Target, a DUF6894 family protein from Qipengyuania: MDTSMPRYFFDLHDNFTETDDLGTELLDDPAARIAAVQFAGEVLKNEPEILEVGTLQIDARDTEGNILFTVDIRLKDRR

Starting binder, a nanobody (VHH): QVQLVESGGGLAKPGGSLRLSCVATGTSFGVYIKGWYRQAPGKDRELVAEIRSGAITKYADSVKGRFTISRDDAKNAVYLQMSDLKSEDTAVYYCNIGKLRISSGGVAEYEYWGQGTRVTVSS

Computed backbone of the complex, before any changes:
Amino acid sequence: MDTSMPRYFFDLHDNFTETDDLGTELLDDPAARIAAVQFAGEVLKNEPEILEVGTLQIDARDTEGNILFTVDIRLKDRR
Amino acid sequence: QVQLVESGGGLAKPGGSLRLSCVATGTSFGVYIKGWYRQAPGKDRELVAEIRSGAITKYADSVKGRFTISRDDAKNAVYLQMSDLKSEDTAVYYCNIGKLRISSGGVAEYEYWGQGTRVTVSS
Repeated sequence: MDTSMPRYFFDLHDNFTETDDLGTELLDDPAARIAAVQFAGEVLKNEPEILEVGTLQIDARDTEGNILFTVDIRLKDRR
Repeated sequence: QVQLVESGGGLAKPGGSLRLSCVATGTSFGVYIKGWYRQAPGKDRELVAEIRSGAITKYADSVKGRFTISRDDAKNAVYLQMSDLKSEDTAVYYCNIGKLRISSGGVAEYEYWGQGTRVTVSS
């Protein structure tokens, strides 16, 4: 019987990779996806110019190091 | 283990210049707000300058036109070029970054501070 919540690791990529060594316990994969999107929102709120010089990418990993999903955000200039 | 190490403080005469440096280990400056704060004896700590991605900067009114913040992401470093120094610039100068993390309660912000470097401006 599994009574513990899964642990997820969220790596942030821009010019650098900020590796998440601690991780956090979240209810399930849908919760992890929402958490990653909310995190991206807070990063953009605090650093709104980040997309002027590149993209913002967040990789969610499990305890075995597998990438489960990626949130990838970019700003395209269509002029 | 995040560490911020300031250097470049010291004694200057009015009208002089100093360049402060802050080097980080254990994290990157790239996505976070980086700044210089100062605290004079008997006063509250105040923002001096901050720099964000894309070279967007802010300055306290008291230092505009005299101080310039810059960064070198390859060296994980932030600099404060101080010119036309005045006695009122005497303070301990601190480097700071704000870093965001996911936690079980949502998104949390952690701040890291250096030990400070003293700047003294006197005749």

The site combines hydrophobic target residues, including Phe10 and Leu12 on a strand and the helical Phe39, Val43 and Ile50, with many acidic ones, such as Glu18, Glu42, Glu47 and Glu49. The binder begins with CDR1 near target Glu18, CDR2 beside Glu47 and Glu49, and CDR3 along the helix carrying Phe39. Numbering runs sequentially along each chain and follows no antibody scheme. All structures and outcomes here are computed predictions; no binding has been measured.

## Round 1: G30A/S53R/I102P/Y110L

The predicted interaction with the target benefits from G30A/S53R/I102P/Y110L, and this variant becomes the current lead. Binder Ser53 makes backbone hydrogen bonds to target Glu47 and Glu49, whereas Arg53 forms salt bridges with Asp14 and Glu18 and rests against Phe16 and Glu47. Binder Pro102 keeps isoleucine's contacts with target Phe10 and Phe39, drops Ala35 and adds a backbone hydrogen bond to Thr24. Binder positions 30 and 110 make no lasting contact.

The binder also repositions: its Arg101 gains hydrogen bonds to target Gly23 and Thr24, and its Ser28 loses one to Glu18. Charge pairing plausibly helps, but the four mutations cannot be credited separately.

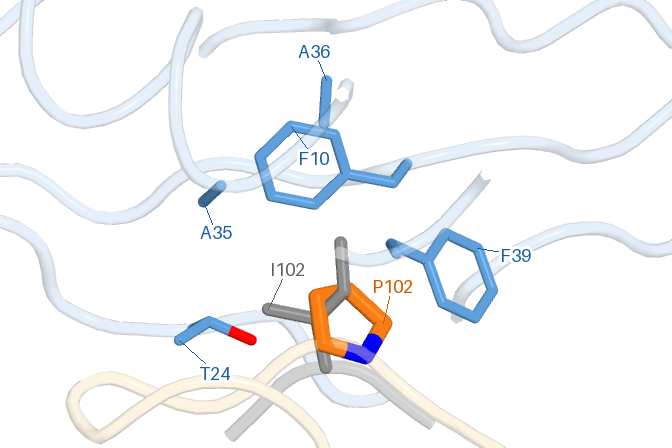
I102P near target Phe10, Thr24 and Phe39, with the old side chain gray, the new one orange and target residues blue. In every panel, a dashed line is a polar contact in that particular model; the text follows the consensus of the predictions, so the two can differ.

## Round 2: A30L/R53N/L100N/R101V

Per the model, A30L/R53N/L100N/R101V probably impairs recognition severely. The variant cannot be placed reliably, so only the old contacts offer clues. Asparagine lacks the charge that binder Arg53 presents to target Asp14 and Glu18, and the nonpolar surface that binder Leu100 presents to Val43.

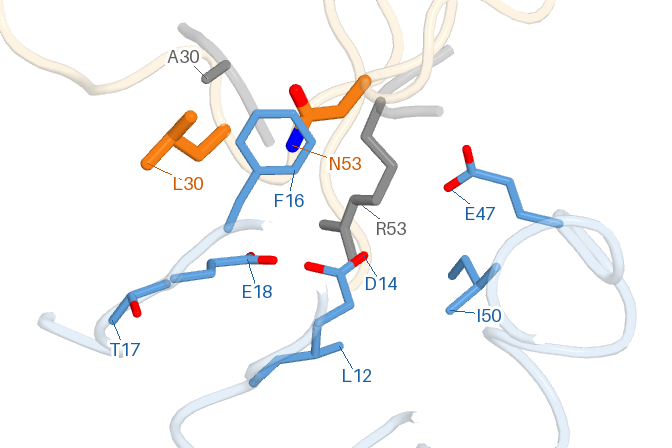
R53N and A30L, overlaid on the earlier pose, near target Asp14, Phe16 and Glu18.

## Round 3: L100R

With L100R alone, the binder is predicted to bind less readily. Its Leu100 sits against target Glu42, Val43 and Asn46, while arginine only grazes Phe39, Glu42 and Asn46. Binder Arg52 also loses its packing against target Glu47. Despite the nearby glutamate, this spot appears to prefer a compact hydrophobic side chain to a positive charge.

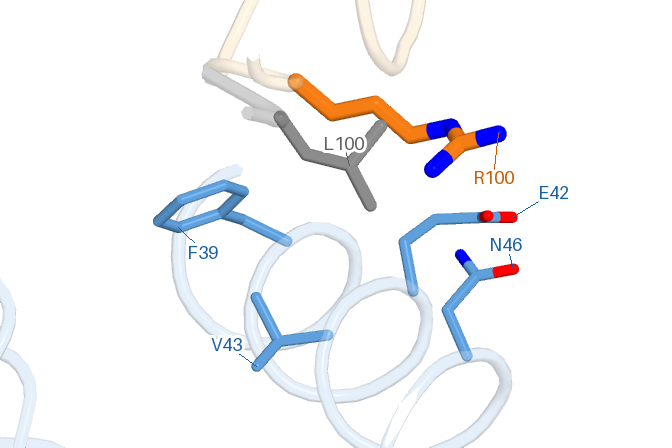
L100R beside target Phe39, Glu42, Val43 and Asn46.

## Round 4: R53Y/K99L/L110W

The computed affinity of R53Y/K99L/L110W comes out behind that of the current lead. Binder Tyr53 lies against target Val43 and Glu47, giving up arginine's salt bridges, and binder Leu99 loses lysine's bridge to Glu18. Binder position 110 still has no stable contact. The binder settles differently, pairing its Arg71 with target Glu18, but the new contacts apparently do not repay the losses.

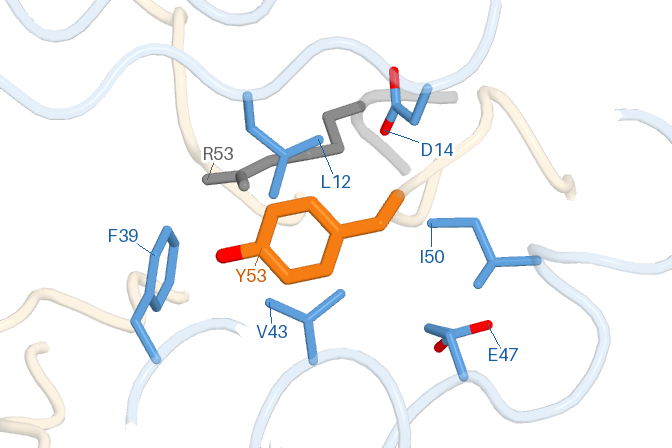
R53Y, with the old binder overlaid on the new pose, near target Asp14, Val43 and Glu47.

## Round 5: R52H

The modelled interaction is essentially unaffected by R52H, and the lead keeps arginine. Binder His52 still contacts target Glu47, trading a hydrogen bond to the Asn46 backbone for packing and a hydrogen bond with Glu49. Binder Arg101 loses its bond to target Thr24. One polar contact seems able to stand in for another at position 52.

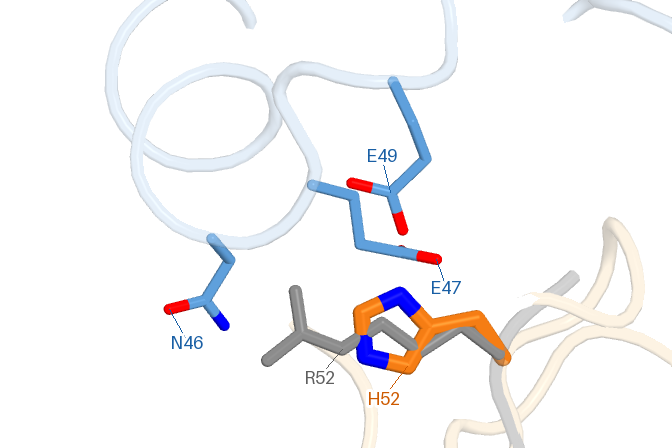
R52H beside target Asn46, Glu47 and Glu49.

## Round 6: Y32M/A55G/I56R

According to the model, Y32M/A55G/I56R probably enhances recognition, and all three mutations join the lead. Binder Met32 reaches target Val43 and Asn46, where tyrosine makes no lasting contact. Binder Arg56 replaces simple packing against target Glu49 with salt bridges to Glu47 and Glu49, while position 55 stays uninvolved.

Elsewhere, binder Val31 gains a backbone hydrogen bond to target Glu18 as binder Lys99 loses its bridge there. Binder Asp73 meets target Phe16, and binder Glu109 approaches the like-charged Glu42. Either the added hydrophobic contact or the new charge pairing could underlie the gain.

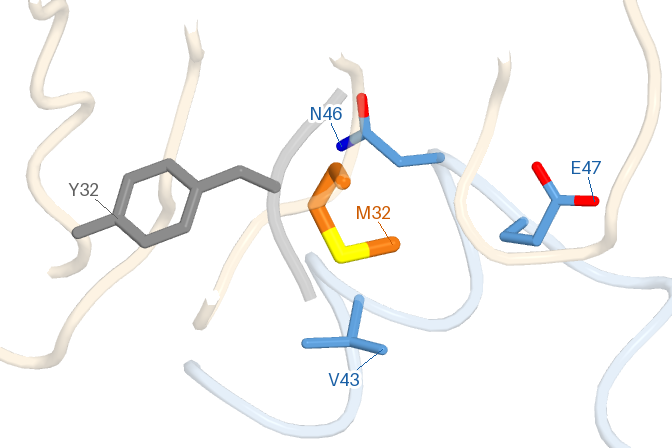
Y32M, with the old binder overlaid on the new pose, near target Val43, Asn46 and Glu47.

## Round 7: T27Y/R53N/L100F

Carrying T27Y/R53N/L100F, the binder is expected to bind far less readily. Its Tyr27 loses threonine's hydrogen bond to target Asp21, and its Asn53 loses the bridges to Asp14 and Glu18. Binder Phe100 still lies on the helix, but neither it nor Met32 now packs against target Val43. Hydrophobicity alone may be insufficient at position 100, although the other mutations cloud that inference.

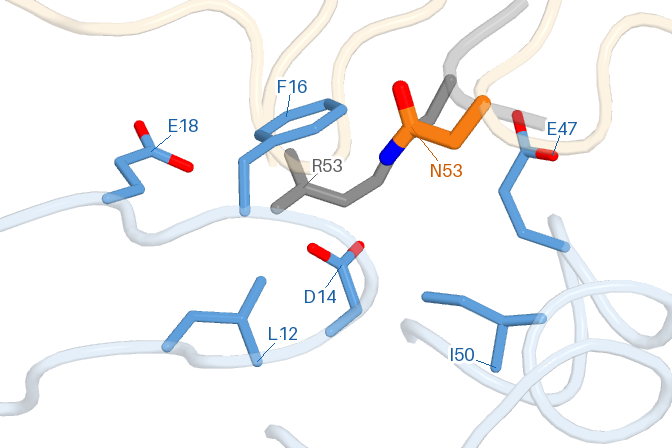
R53N near target Asp14, Phe16, Glu18 and Glu47.

## Round 8: T27S/F29Y/G54P

In predicted affinity, T27S/F29Y/G54P falls far behind the current lead. Binder Ser27 does not keep the hydrogen bond to target Asp21, and binder Tyr29 loses phenylalanine's light touch on Glu18. Binder Pro54 meets target Val53, whereas glycine brushes Glu47. The backbone bond from binder Ala30 to target Glu18 also disappears, suggesting that CDR1 is less well seated.

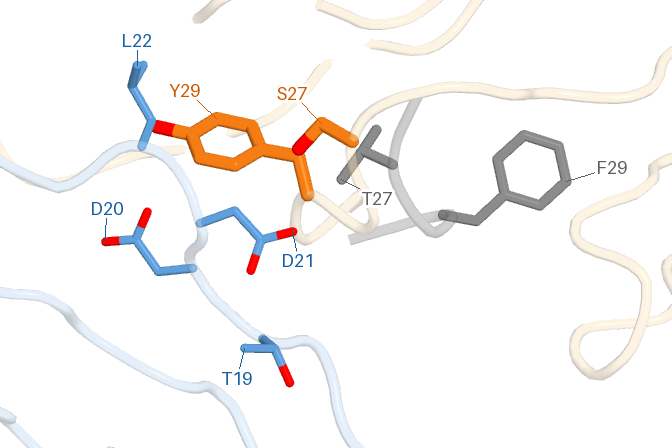
F29Y and T27S, with the old binder overlaid on the new pose, near target Thr19, Asp20, Asp21 and Leu22.

## Round 9: F29S

The computed interaction suffers with F29S. Binder Phe29 only brushes target Glu18, and serine makes no stable contact, so little is lost directly. However, binder Ala30 again loses its backbone bond to Glu18, even as binder Arg52 gains a bond to target Asn46. The phenyl ring may help hold CDR1 in shape.

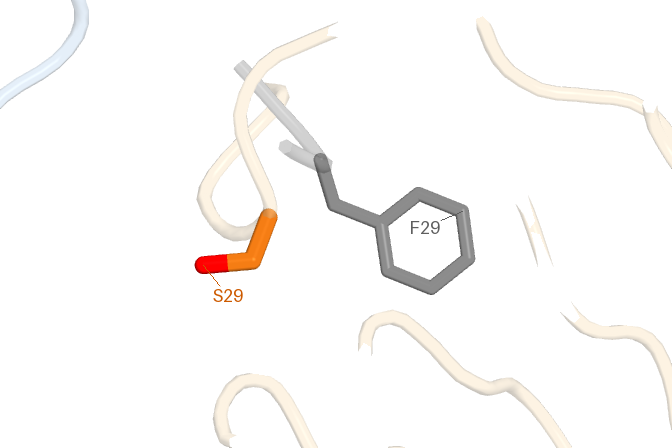
F29S, with the old binder overlaid on the new pose and no target residue near enough to draw.

## Round 10: S28L/R53S/G54S

The model indicates that S28L/R53S/G54S probably weakens recognition greatly. No dependable arrangement of the complex emerges. In the lead, binder Ser28 and Gly54 hardly engage the target, so removal of the Arg53 salt bridges is the likeliest cause, though it is not isolated.

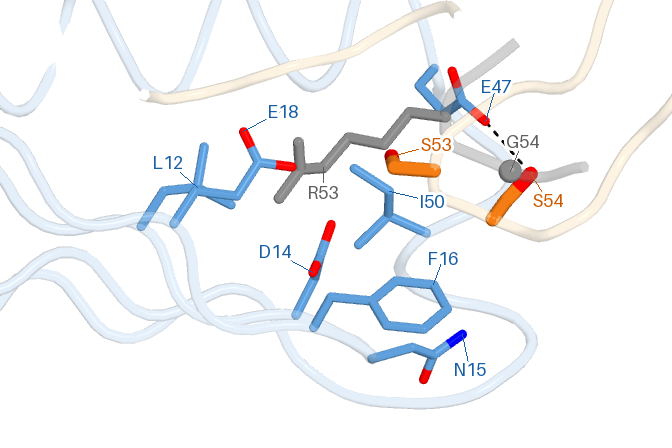
R53S and G54S near target Asp14, Phe16, Glu18 and Glu47.

## Round 11: A30R/R53K/L100T/R101W

With A30R/R53K/L100T/R101W, the binder is predicted to bind much less readily. Its placement is too uncertain to assign contacts. All four original residues engage the target, including binder Ala30 at target Glu18 and binder Arg101 at Gly23 and Thr24. Keeping a positive charge at position 53 is not enough to carry this combination.

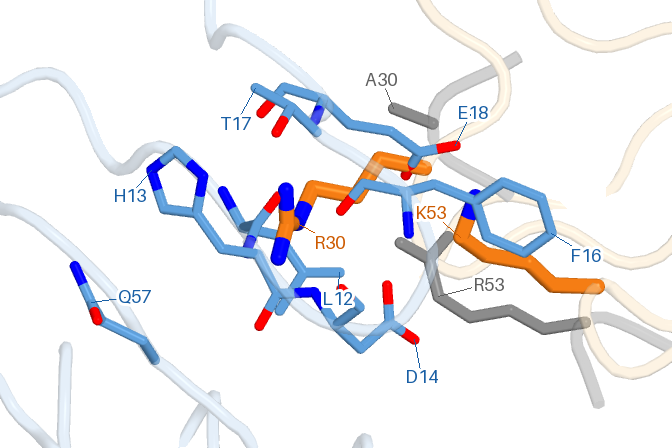
A30R and R53K, overlaid on the earlier pose, near target Asp14, Phe16 and Glu18.

## Round 12: M32L

Set against the current lead, M32L comes out behind in modelled affinity. Binder Met32 rests on target Val43 and Asn46, whereas leucine merely skims Val43 and Glu47. Binder Arg52 and Lys99 recover their earlier polar contacts without making up the difference. Methionine's longer, flexible chain probably reaches a surface that branched leucine and bulky tyrosine fit poorly.

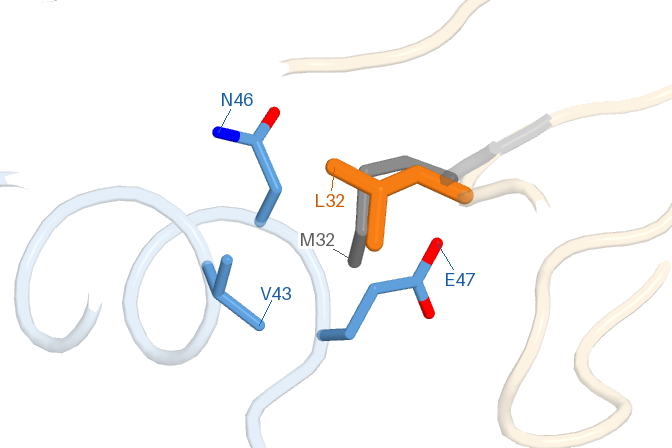
M32L beside target Val43, Asn46 and Glu47.

## Round 13: G26R/F29N/L100K/S103I

The predicted interaction suffers heavily with G26R/F29N/L100K/S103I. Binder Lys100, like arginine before it, only grazes the helix, and binder Met32 loses target Val43. Binder Asn29 gains a backbone bond to target Glu18, but its neighbors Ala30 and Val31 lose theirs. Contacts at binder positions 26 and 103 are unchanged, so poorer helix packing and a disturbed CDR1 are plausible causes.

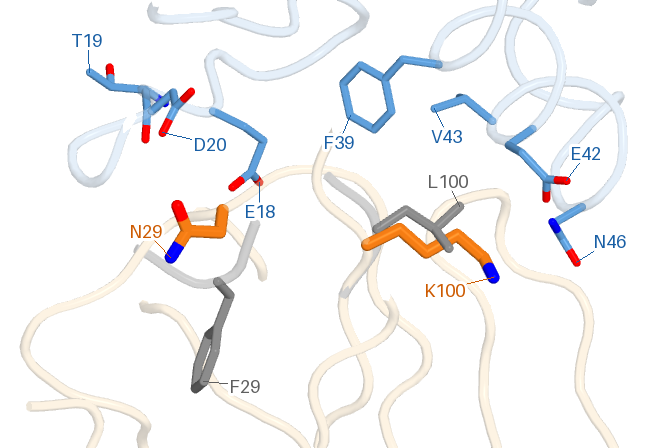
L100K and F29N with target Glu18, Phe39, Glu42, Val43 and Asn46.

## Round 14: G54I

Per the model, G54I probably improves recognition, and it enters the lead. Where glycine just brushes target Glu47, binder Ile54 nestles against Glu47, Glu49 and Ile50. Binder Arg52 gains a salt bridge to target Glu47, while binder Arg101 loses its bond to Thr24. Glutamates have nonpolar stems, and together with target Ile50 these likely offer a seat for an aliphatic side chain.

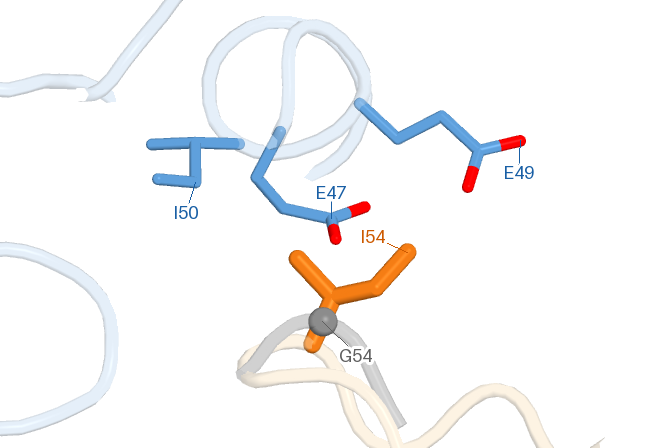
G54I beside target Glu47, Glu49 and Ile50.

## Round 15: K34R

With K34R, the binder is expected to bind more readily, and the mutation is kept. Neither lysine nor arginine makes lasting contact with the target here. Binder Phe29 gains packing against target Thr19, hinting at an indirect effect on CDR1, but the contacts do not establish a cause.

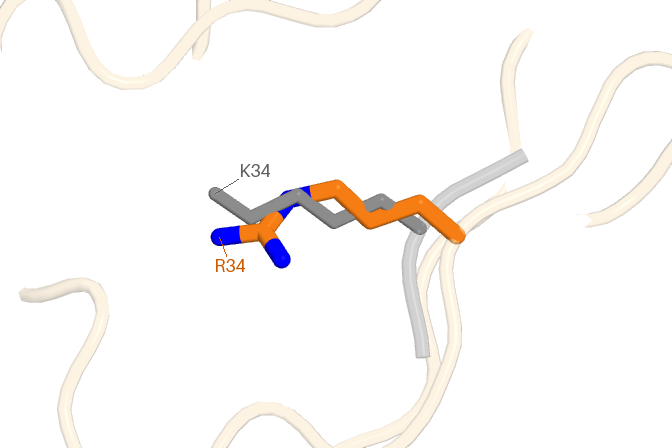
K34R, with no target residue near enough to draw.

## Round 16: S103D/S104G/E109L

The computed affinity of S103D/S104G/E109L trails the current lead by a wide margin. Binder Leu109 removes a like-charge approach to target Glu42, and binder Gly104 replaces serine's glancing contacts with a backbone bond to Thr24. Yet binder Asp103, only skimming Thr24, brings negative charge toward an acidic target, and binder Phe29 comes away from target Leu12, Glu18 and Thr19. Local gains can apparently be outweighed by losses in another loop.

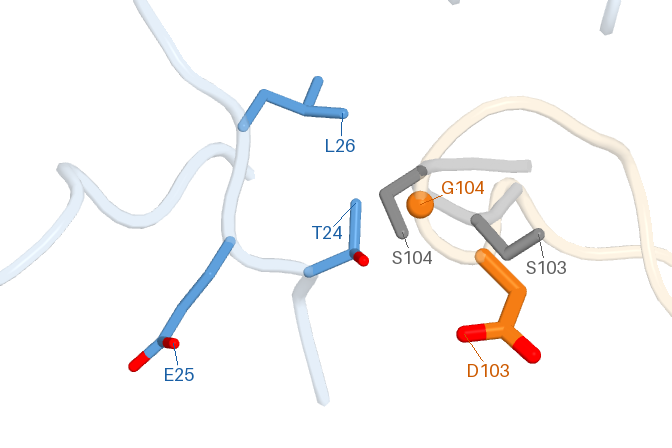
S104G and S103D near target Thr24, Glu25 and Leu26.

## Round 17: S28G/R52L/G106E

The modelled interaction suffers greatly with S28G/R52L/G106E. Binder Leu52 still touches target Glu47 but cannot form arginine's bridges to Glu47 and Glu49. Binder positions 28 and 106 lose faint contacts with target Glu18 and Gln38, respectively. The binder moves, its Ala30 and Met32 meeting target Phe16 while its Phe29 leaves Leu12, Glu18 and Asp20. Poorer charge complementarity may contribute.

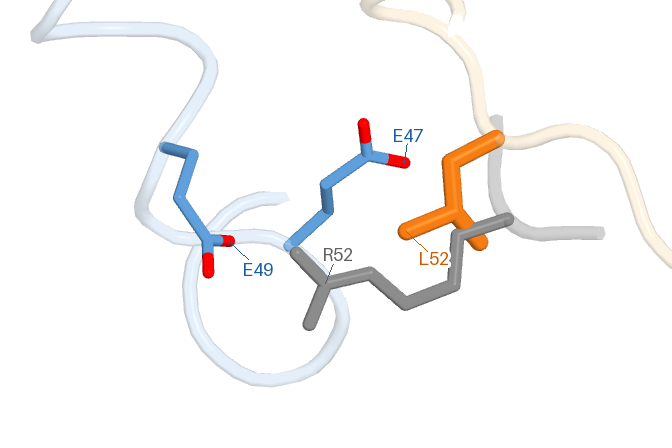
R52L beside target Glu47 and Glu49.

## The resulting design

The overall best is the lead from round 15, which carries G30A/Y32M/K34R/S53R/G54I/A55G/I56R/I102P/Y110L. It is predicted to bind far better than the starting nanobody, and its interface is modelled with confidence.

Final sequence: QVQLVESGGGLAKPGGSLRLSCVATGTSFAVMIRGWYRQAPGKDRELVAEIRRIGRTKYADSVKGRFTISRDDAKNAVYLQMSDLKSEDTAVYYCNIGKLRPSSGGVAELEYWGQGTRVTVSS

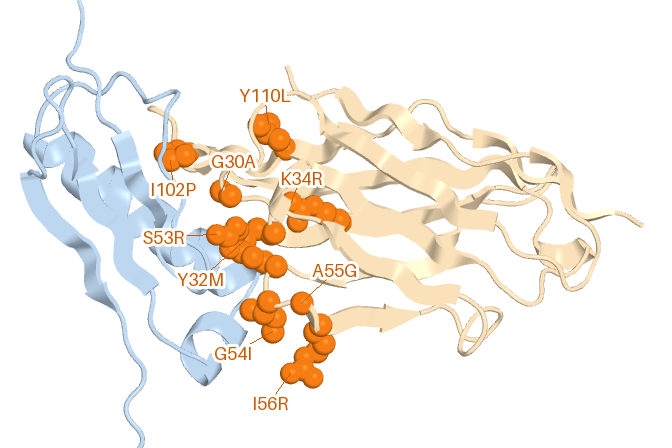
The whole final complex, with the target pale blue, the binder pale orange and side chains that differ from the start as orange spheres.

The predictions favor a positively charged CDR2 facing the target's acids: binder Arg53 at target Asp14 and Glu18, and binder Arg52 and Arg56 around Glu47 and Glu49. Histidine is tolerated at position 52, and the evidence for Arg53 and Arg56 comes only from combined mutations. Among these charges, binder Ile54 supplies favorable packing that extends to target Ile50.

Along the target helix, the predictions favor well-fitted nonpolar side chains: binder Met32 and Leu100 over target Val43 and Asn46, with binder Pro102 and Val107 against Phe39. In CDR1 they favor Phe29, a backbone hydrogen bond from Ala30 to target Glu18, and Arg34 outside the interface.

They disfavor leucine at binder position 32, serine at 29 and a positive charge at 100, and every variant that replaces Arg53, Leu100 or Phe29 fares worse. Even on this acidic target, positive charge at the interface appears useful where it can reach a carboxylate without displacing good hydrophobic packing.